User: The target is a bacterial DUF4288 domain-containing protein: MTRYRLSRLLKTSASEVYLIWEGERRIGQVDIHYADSIIHAHMLLEVDLSDEEIMSLCAQIDEDIVTSYLPCFEREEFVITIFRGEEMDSFTYPPPQEDAEEE

The starting minibinder is: GIYLLKRKVRTFEIGNFYMYRVAARVDRDGKLHYVLAYLFVPKSADLNNYEEKGSAAMYDEDRNKERYPATAKITNGKLSVTVDVDGEPLRLV

All structures here are models, and every effect on binding is a prediction drawn from them, not a measurement.

The first round makes the binder replacements Phe17Ile, Tyr38Lys and Tyr59Gly. Phe17 touches target Glu52, Tyr38 hydrogen-bonds to target Asp62, and Tyr59 to the backbone of target Glu63. What happens?

Model: Predicted binding is much weaker, with no reliable placement on the target. Removing three rings probably strips away too much contact surface. The starting design remains the reference.

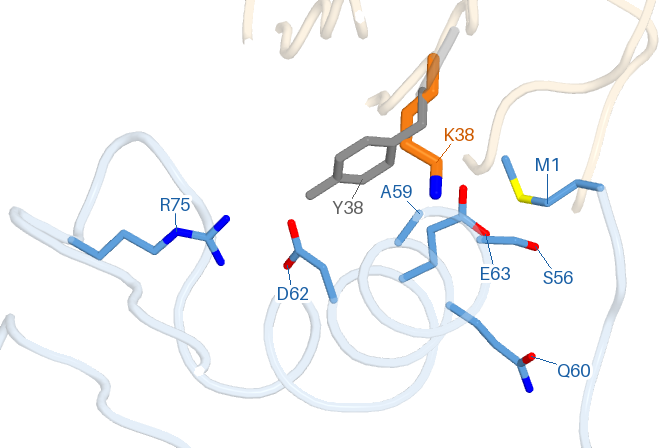
Tyr38Lys overlaid on the earlier pose near Ala59, Asp62 and Glu63, with the old side chain gray, the new orange and target residues blue. These views use one predicted model apiece and draw its polar contacts as dashes; some don't hold up in repeat predictions, and the text doesn't count them.

User: What about Arg21Glu, Phe40Leu and Lys65Glu? On the target, Arg21 sits near Arg75, Phe40 covers Met1, Met55, Ser56 and Ala59, and Lys65 pairs with Asp64.

Model: These give much weaker predicted binding and an uncertain pose. Glu65 could repel target Asp64, and leucine may cover less than the ring.

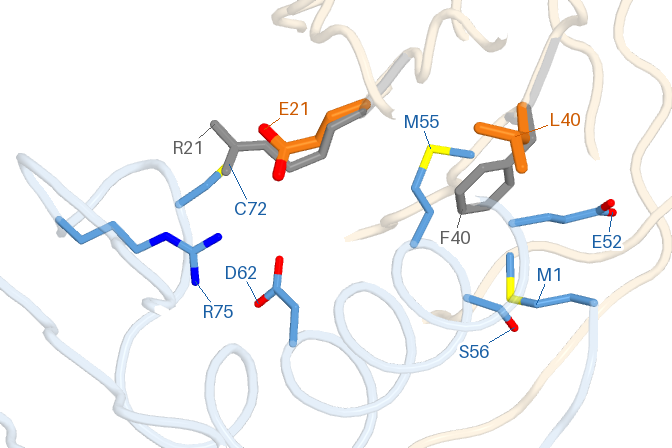
Phe40Leu and Arg21Glu overlaid near target Met55 and Arg75.

User: Next come Arg7Ile, Lys8Tyr and Arg63Glu. Arg7 grazes target Phe73, Lys8 rests against it, and Arg63 hydrogen-bonds to target Ser68's backbone.

Model: Predicted binding is weaker, and the complex is poorly defined. Losing three positive charges may be costly against this acidic surface.

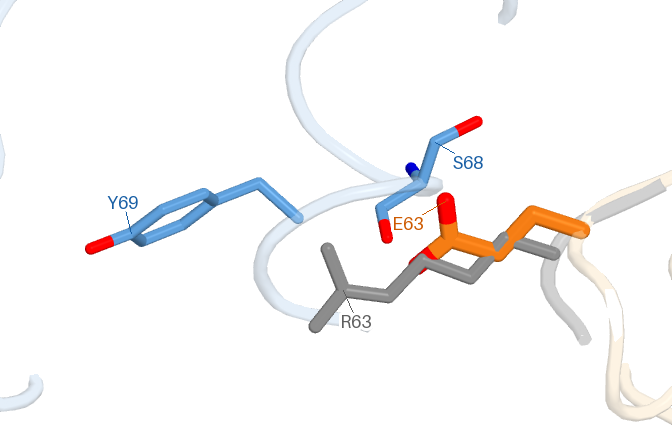
Arg63Glu beside target Ser68 and Tyr69.

User: And Arg7Lys, Phe17Trp and Phe40Tyr? The old residues respectively skim target Phe73, touch Glu52 and cover the patch around Met55.

Model: Predicted binding barely moves, so the reference stays. Trp17 adds target Met1, while Tyr40 retains only Met1. Gains and losses may cancel.

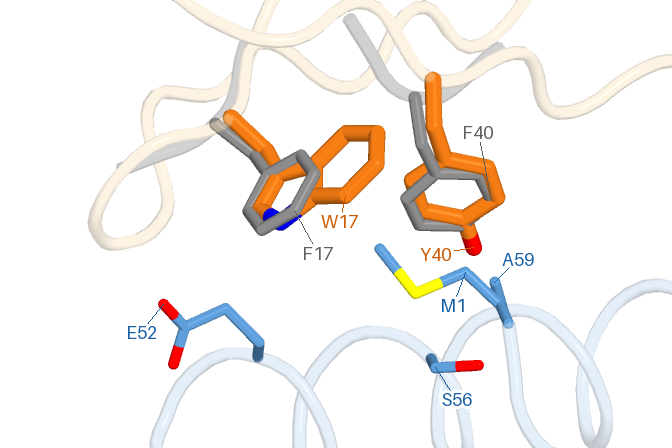
Phe40Tyr and Phe17Trp near target Met1 and Glu52.

User: How do Lys6Phe, Arg7Met and Lys65Glu fare? Lys6 leans on target Phe73, Arg7 brushes it, and Lys65 forms a salt bridge with target Asp64.

Model: Binding is predicted to be much weaker, and no dependable pose emerges. Reversing the charge at 65 is again a suspect, though not isolated.

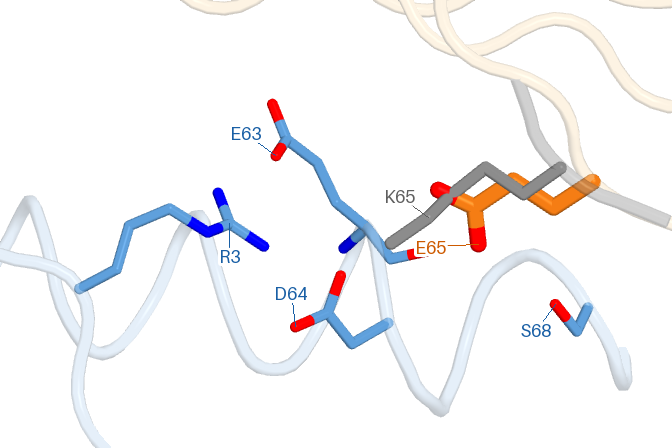
Lys65Glu near target Arg3 and Asp64.

User: Consider Lys6Arg, Arg21Leu and Tyr38Phe. Lys6 contacts target Phe73, Arg21 neighbors target Arg75, and Tyr38 bonds to target Asp62.

Model: The prediction is much weaker binding, without a trustworthy arrangement. Phenylalanine lacks the hydroxyl that bonds to Asp62, which may contribute.

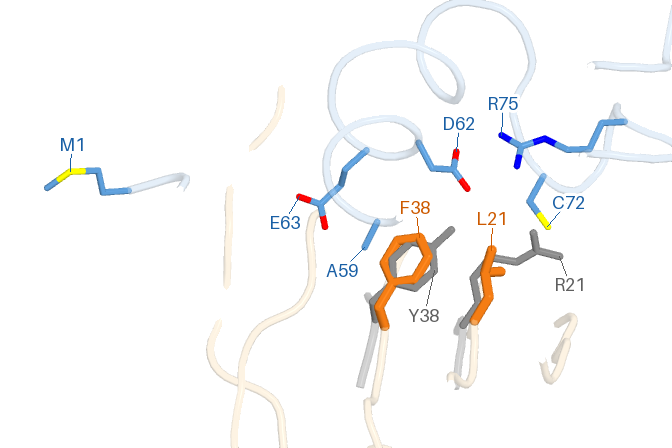
Tyr38Phe and Arg21Leu near target Asp62 and Arg75.

User: What of Lys8Gly, Ile14Val and Arg63Val, where the old side chains meet target Phe73, Met55 and Ser68 respectively?

Model: Predicted binding is about the same, leaving the reference in place. Gly8 hardly reaches Phe73, Val14 keeps Met55, and Val63 touches Ser68 without the hydrogen bond. That bond appears dispensable.

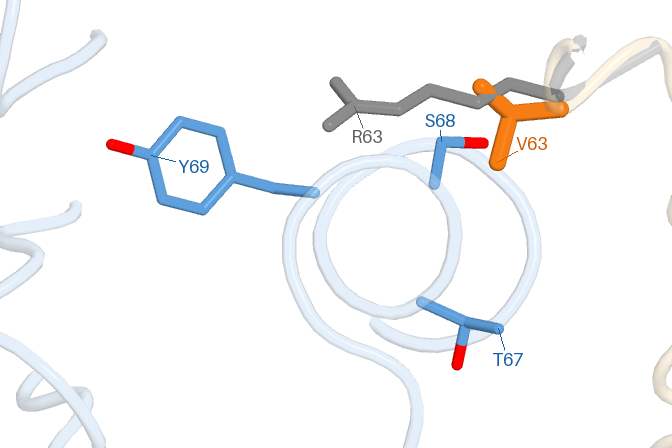
Arg63Val beside target Ser68.

User: This round has Leu36His, Tyr38Ile and Tyr59Lys. Leu36 lies across target Asp62, Glu63 and Thr67, and both tyrosines hydrogen-bond to that helix.

Model: Predicted binding becomes much weaker, with the binder's position unresolved. These strand residues probably form a snug surface against the helix that the replacements fail to reproduce.

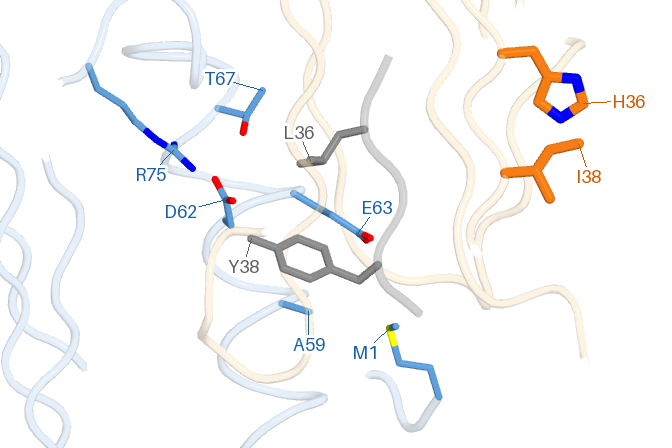
Tyr38Ile and Leu36His overlaid near target Asp62, Glu63 and Thr67.

User: And Lys6Leu, Phe40Met and Lys65Glu? The originals meet target Phe73, the Met55 patch and Asp64 respectively.

Model: Much weaker binding is predicted, with no convincing pose. Every design carrying Glu65 has fared this way, consistent with repulsion from target Asp64, though other replacements always accompany it.

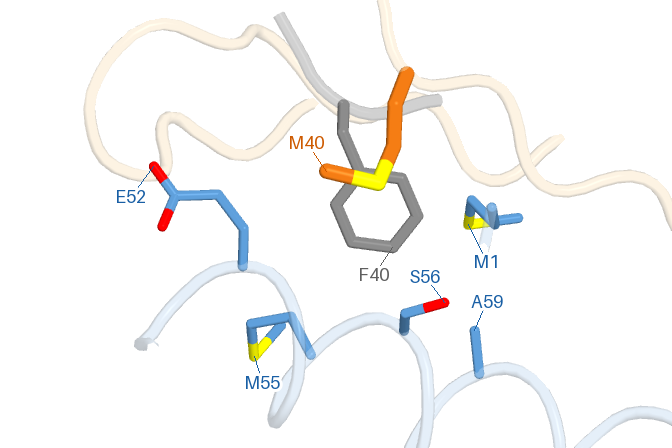
Phe40Met near target Met1, Met55 and Ala59.

User: What follows from Phe17Tyr, Ala23Ser and Arg25Thr? Phe17 touches target Glu52, Ala23 meets target Cys72 and Phe73, and Arg25 also meets Phe73.

Model: Predicted binding is essentially unchanged, and the reference stands. Tyr17 keeps Glu52, but binder positions 6, 8, 23 and 25 all loosen from Phe73, suggesting that this edge tolerates rearrangement.

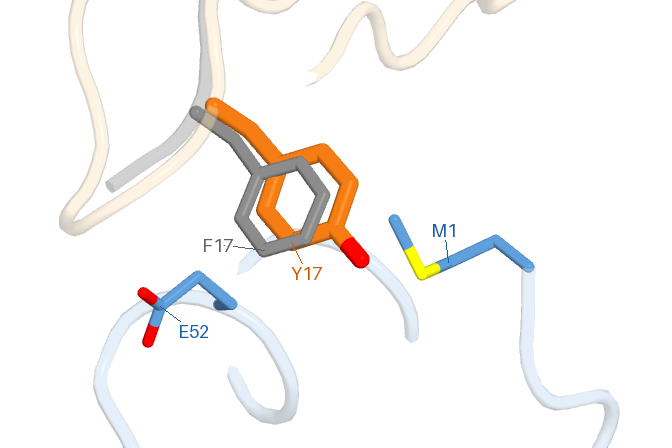
Phe17Tyr near target Met1 and Glu52.

User: Now take Lys6Glu, Lys31Glu and Asn49Ser. Only Lys6 steadily touches the target, at Phe73.

Model: Predicted binding is stronger, and this design becomes the reference. Glu6 still contacts Phe73, while binder Arg63 gains target Pro71 and a salt bridge to Glu74. That shift may help, but no single replacement can be credited.

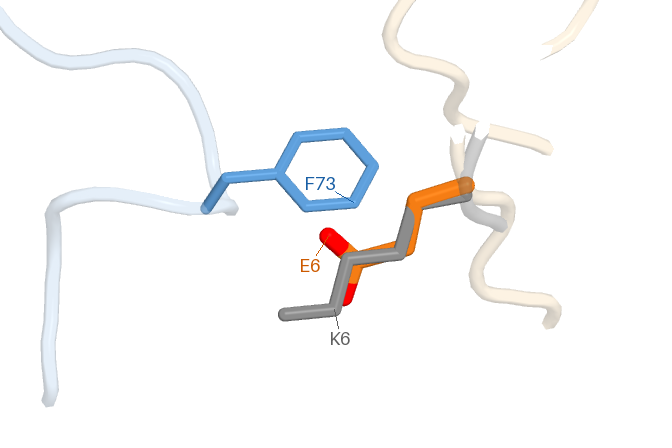
Lys6Glu beside target Phe73.

User: From there, what about Glu6Tyr, Ala24Leu and Arg67Asn? Glu6 contacts target Phe73, Ala24 grazes it, and Arg67 pairs with target Glu63.

Model: Predicted binding is much weaker than the reference's, and the pose is doubtful. Asparagine cannot keep the salt bridge, one plausible cost.

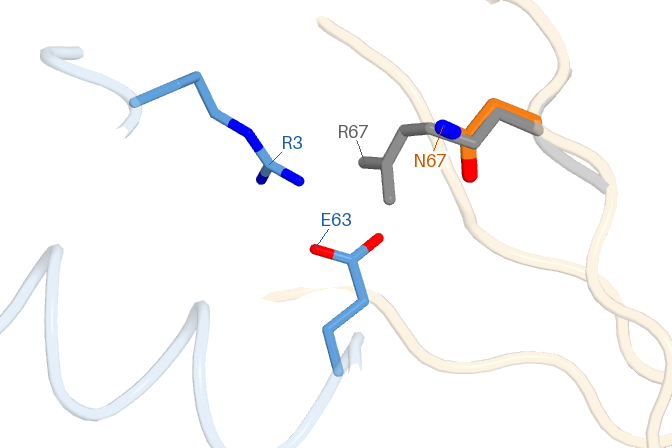
Arg67Asn near target Arg3 and Glu63.

User: Then Glu6Gln, Lys8Arg and Tyr34Phe? All three old residues touch target Phe73, and Tyr34 also contacts Pro71 and hydrogen-bonds to Glu74.

Model: The result is much weaker predicted binding, with no settled placement. The contacts do not explain so large an effect from such mild replacements.

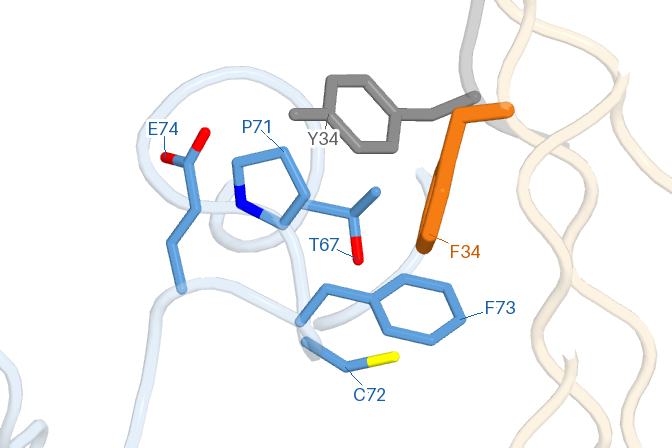
Tyr34Phe near target Pro71, Phe73 and Glu74.

User: How about Ile14Val, Leu36Ile and Arg63Leu? On the target, Ile14 meets Asp51 and Met55, Leu36 spans Asp62, Glu63 and Thr67, and Arg63 reaches Ser68, Tyr69, Pro71 and Glu74.

Model: Predicted binding holds level, so the reference is retained. Val14 keeps Met55, Ile36 only skims the helix, and Leu63 keeps Ser68 and Pro71 without polar bonds. The Glu74 salt bridge thus seems optional.

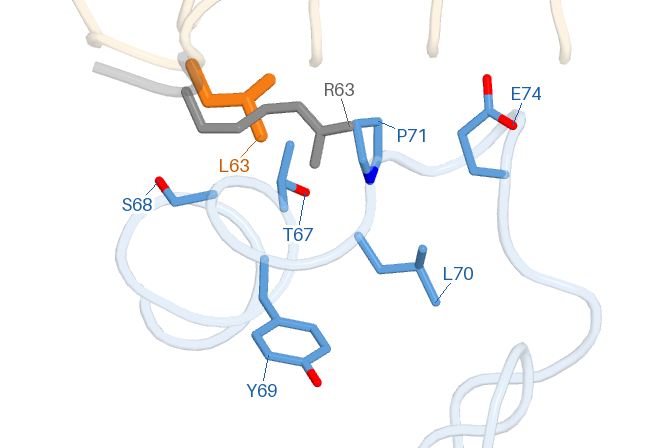
Arg63Leu near target Ser68, Pro71 and Glu74.

User: What do Tyr34Asp, Glu61Lys and Leu92Ile do? Tyr34 contacts target Pro71, Phe73 and Glu74; the others have no lasting target contact.

Model: They give stronger predicted binding and a new reference. Asp34 only brushes Pro71 and Phe73, but binder Lys8 now hydrogen-bonds to target Cys72's backbone, Ala23 regains Cys72, and Phe17 reaches Met55. The binder may seat better, though the cause is not isolated.

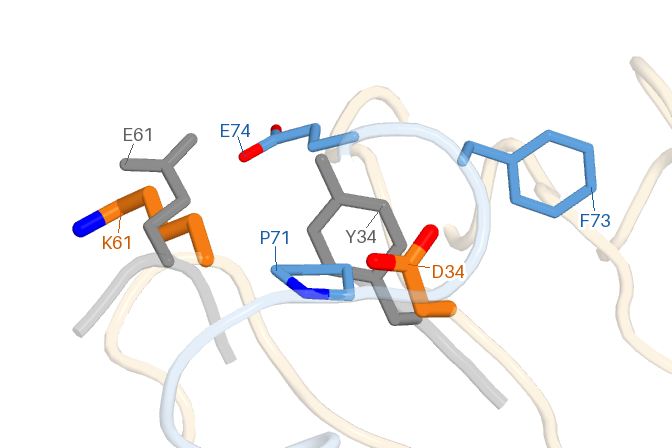
Tyr34Asp and Glu61Lys, with target Pro71, Phe73 and Glu74.

User: Next are Leu36Val, Tyr38Trp and Phe40Ile. The old residues line the target helix from Met55 to Thr67, and Phe40 also touches Met1.

Model: Binding comes out much weaker in the prediction. Trp38 keeps the Asp62 hydrogen bond, but Val36 scarcely reaches the helix and Ile40 loses Met1 and Ala59. That bond alone is apparently insufficient; shape probably matters too.

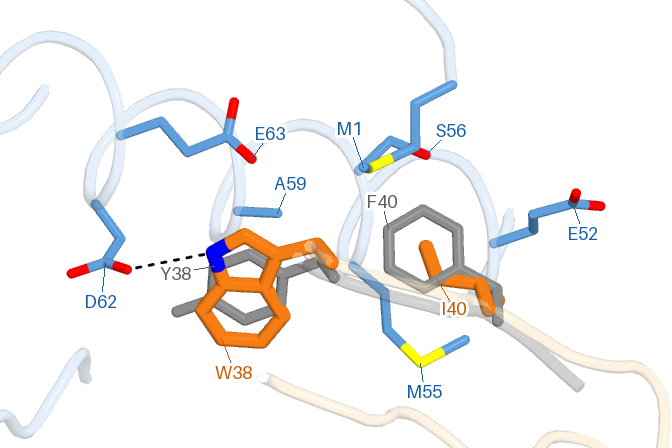
Tyr38Trp and Phe40Ile near target Met55, Ala59 and Asp62.

User: And Glu6Met, Glu52Tyr and Ala70Phe in the binder? Only Glu6 has a steady target contact, with Phe73.

Model: Predicted binding is stronger, making this the reference. Met6 lies against Phe73, Tyr52 grazes target Met1, and Phe70 makes no steady contact. Binder Met19 gains Ala59 and Leu36 gains Cys72, while other contacts lapse. Methionine plausibly suits the ring, although other hydrophobic residues at 6 appeared in designs predicted to be weaker.

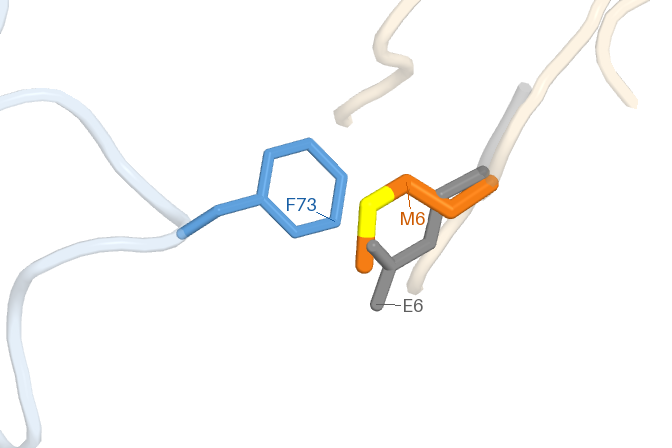
Glu6Met beside target Phe73.

User: What about Lys8Met, Arg25His and Arg63Gln? On the target, Lys8 bonds to Cys72's backbone, Arg25 pairs with Glu74, both touch Phe73, and Arg63 meets Thr67 and Pro71.

Model: Predicted binding ends up much weaker. Gln63 preserves its contacts, but Met8 disengages, His25 loses the salt bridge, and binder Met6 leaves Phe73. Losing polar anchors and positive charge together probably hurts.

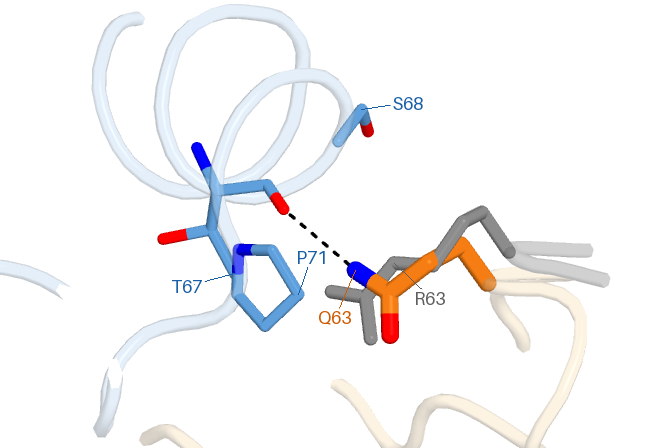
Arg63Gln near target Thr67, Ser68 and Pro71.

User: Which design is best overall, and what does this target want?

Model: The reference that gained Glu6Met, Glu52Tyr and Ala70Phe is best, with much stronger predicted binding than the start and a confidently modeled interface: GIYLLMRKVRTFEIGNFYMYRVAARVDRDGELHDVLAYLFVPKSADLNSYEYKGSAAMYDKDRNKERYPFTAKITNGKLSVTVDVDGEPLRIV

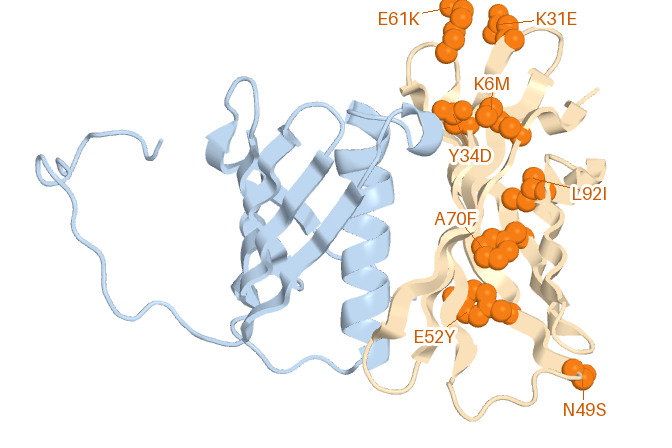
The final complex, target pale blue and binder pale orange, with side chains differing from the start as orange spheres.

It also carries Lys31Glu, Tyr34Asp, Asn49Ser, Glu61Lys and Leu92Ile. Replacements always came in groups, so individual preferences are inferred.

The predictions favor a largely hydrophobic sheet against the target's Met55 to Thr67 helix: binder Ile14, Phe17, Met19, Leu36 and an aromatic residue at 40, with Tyr38 bonding to Asp62 and Tyr59 to Glu63's backbone. They favor positive charge at binder 65 and 67, facing target Glu63 and Asp64. Around target Cys72, Phe73 and Glu74, the best design uses Met6, Lys8, Ala23 and Arg25. Binder positions 14, 17 and 63 tolerate some variation, and 34 needs no ring.

The predictions disfavor replacing Tyr38 or Tyr59, removing the ring at 40, putting glutamate at 65, and stripping several positive charges from the face that meets this acidic target.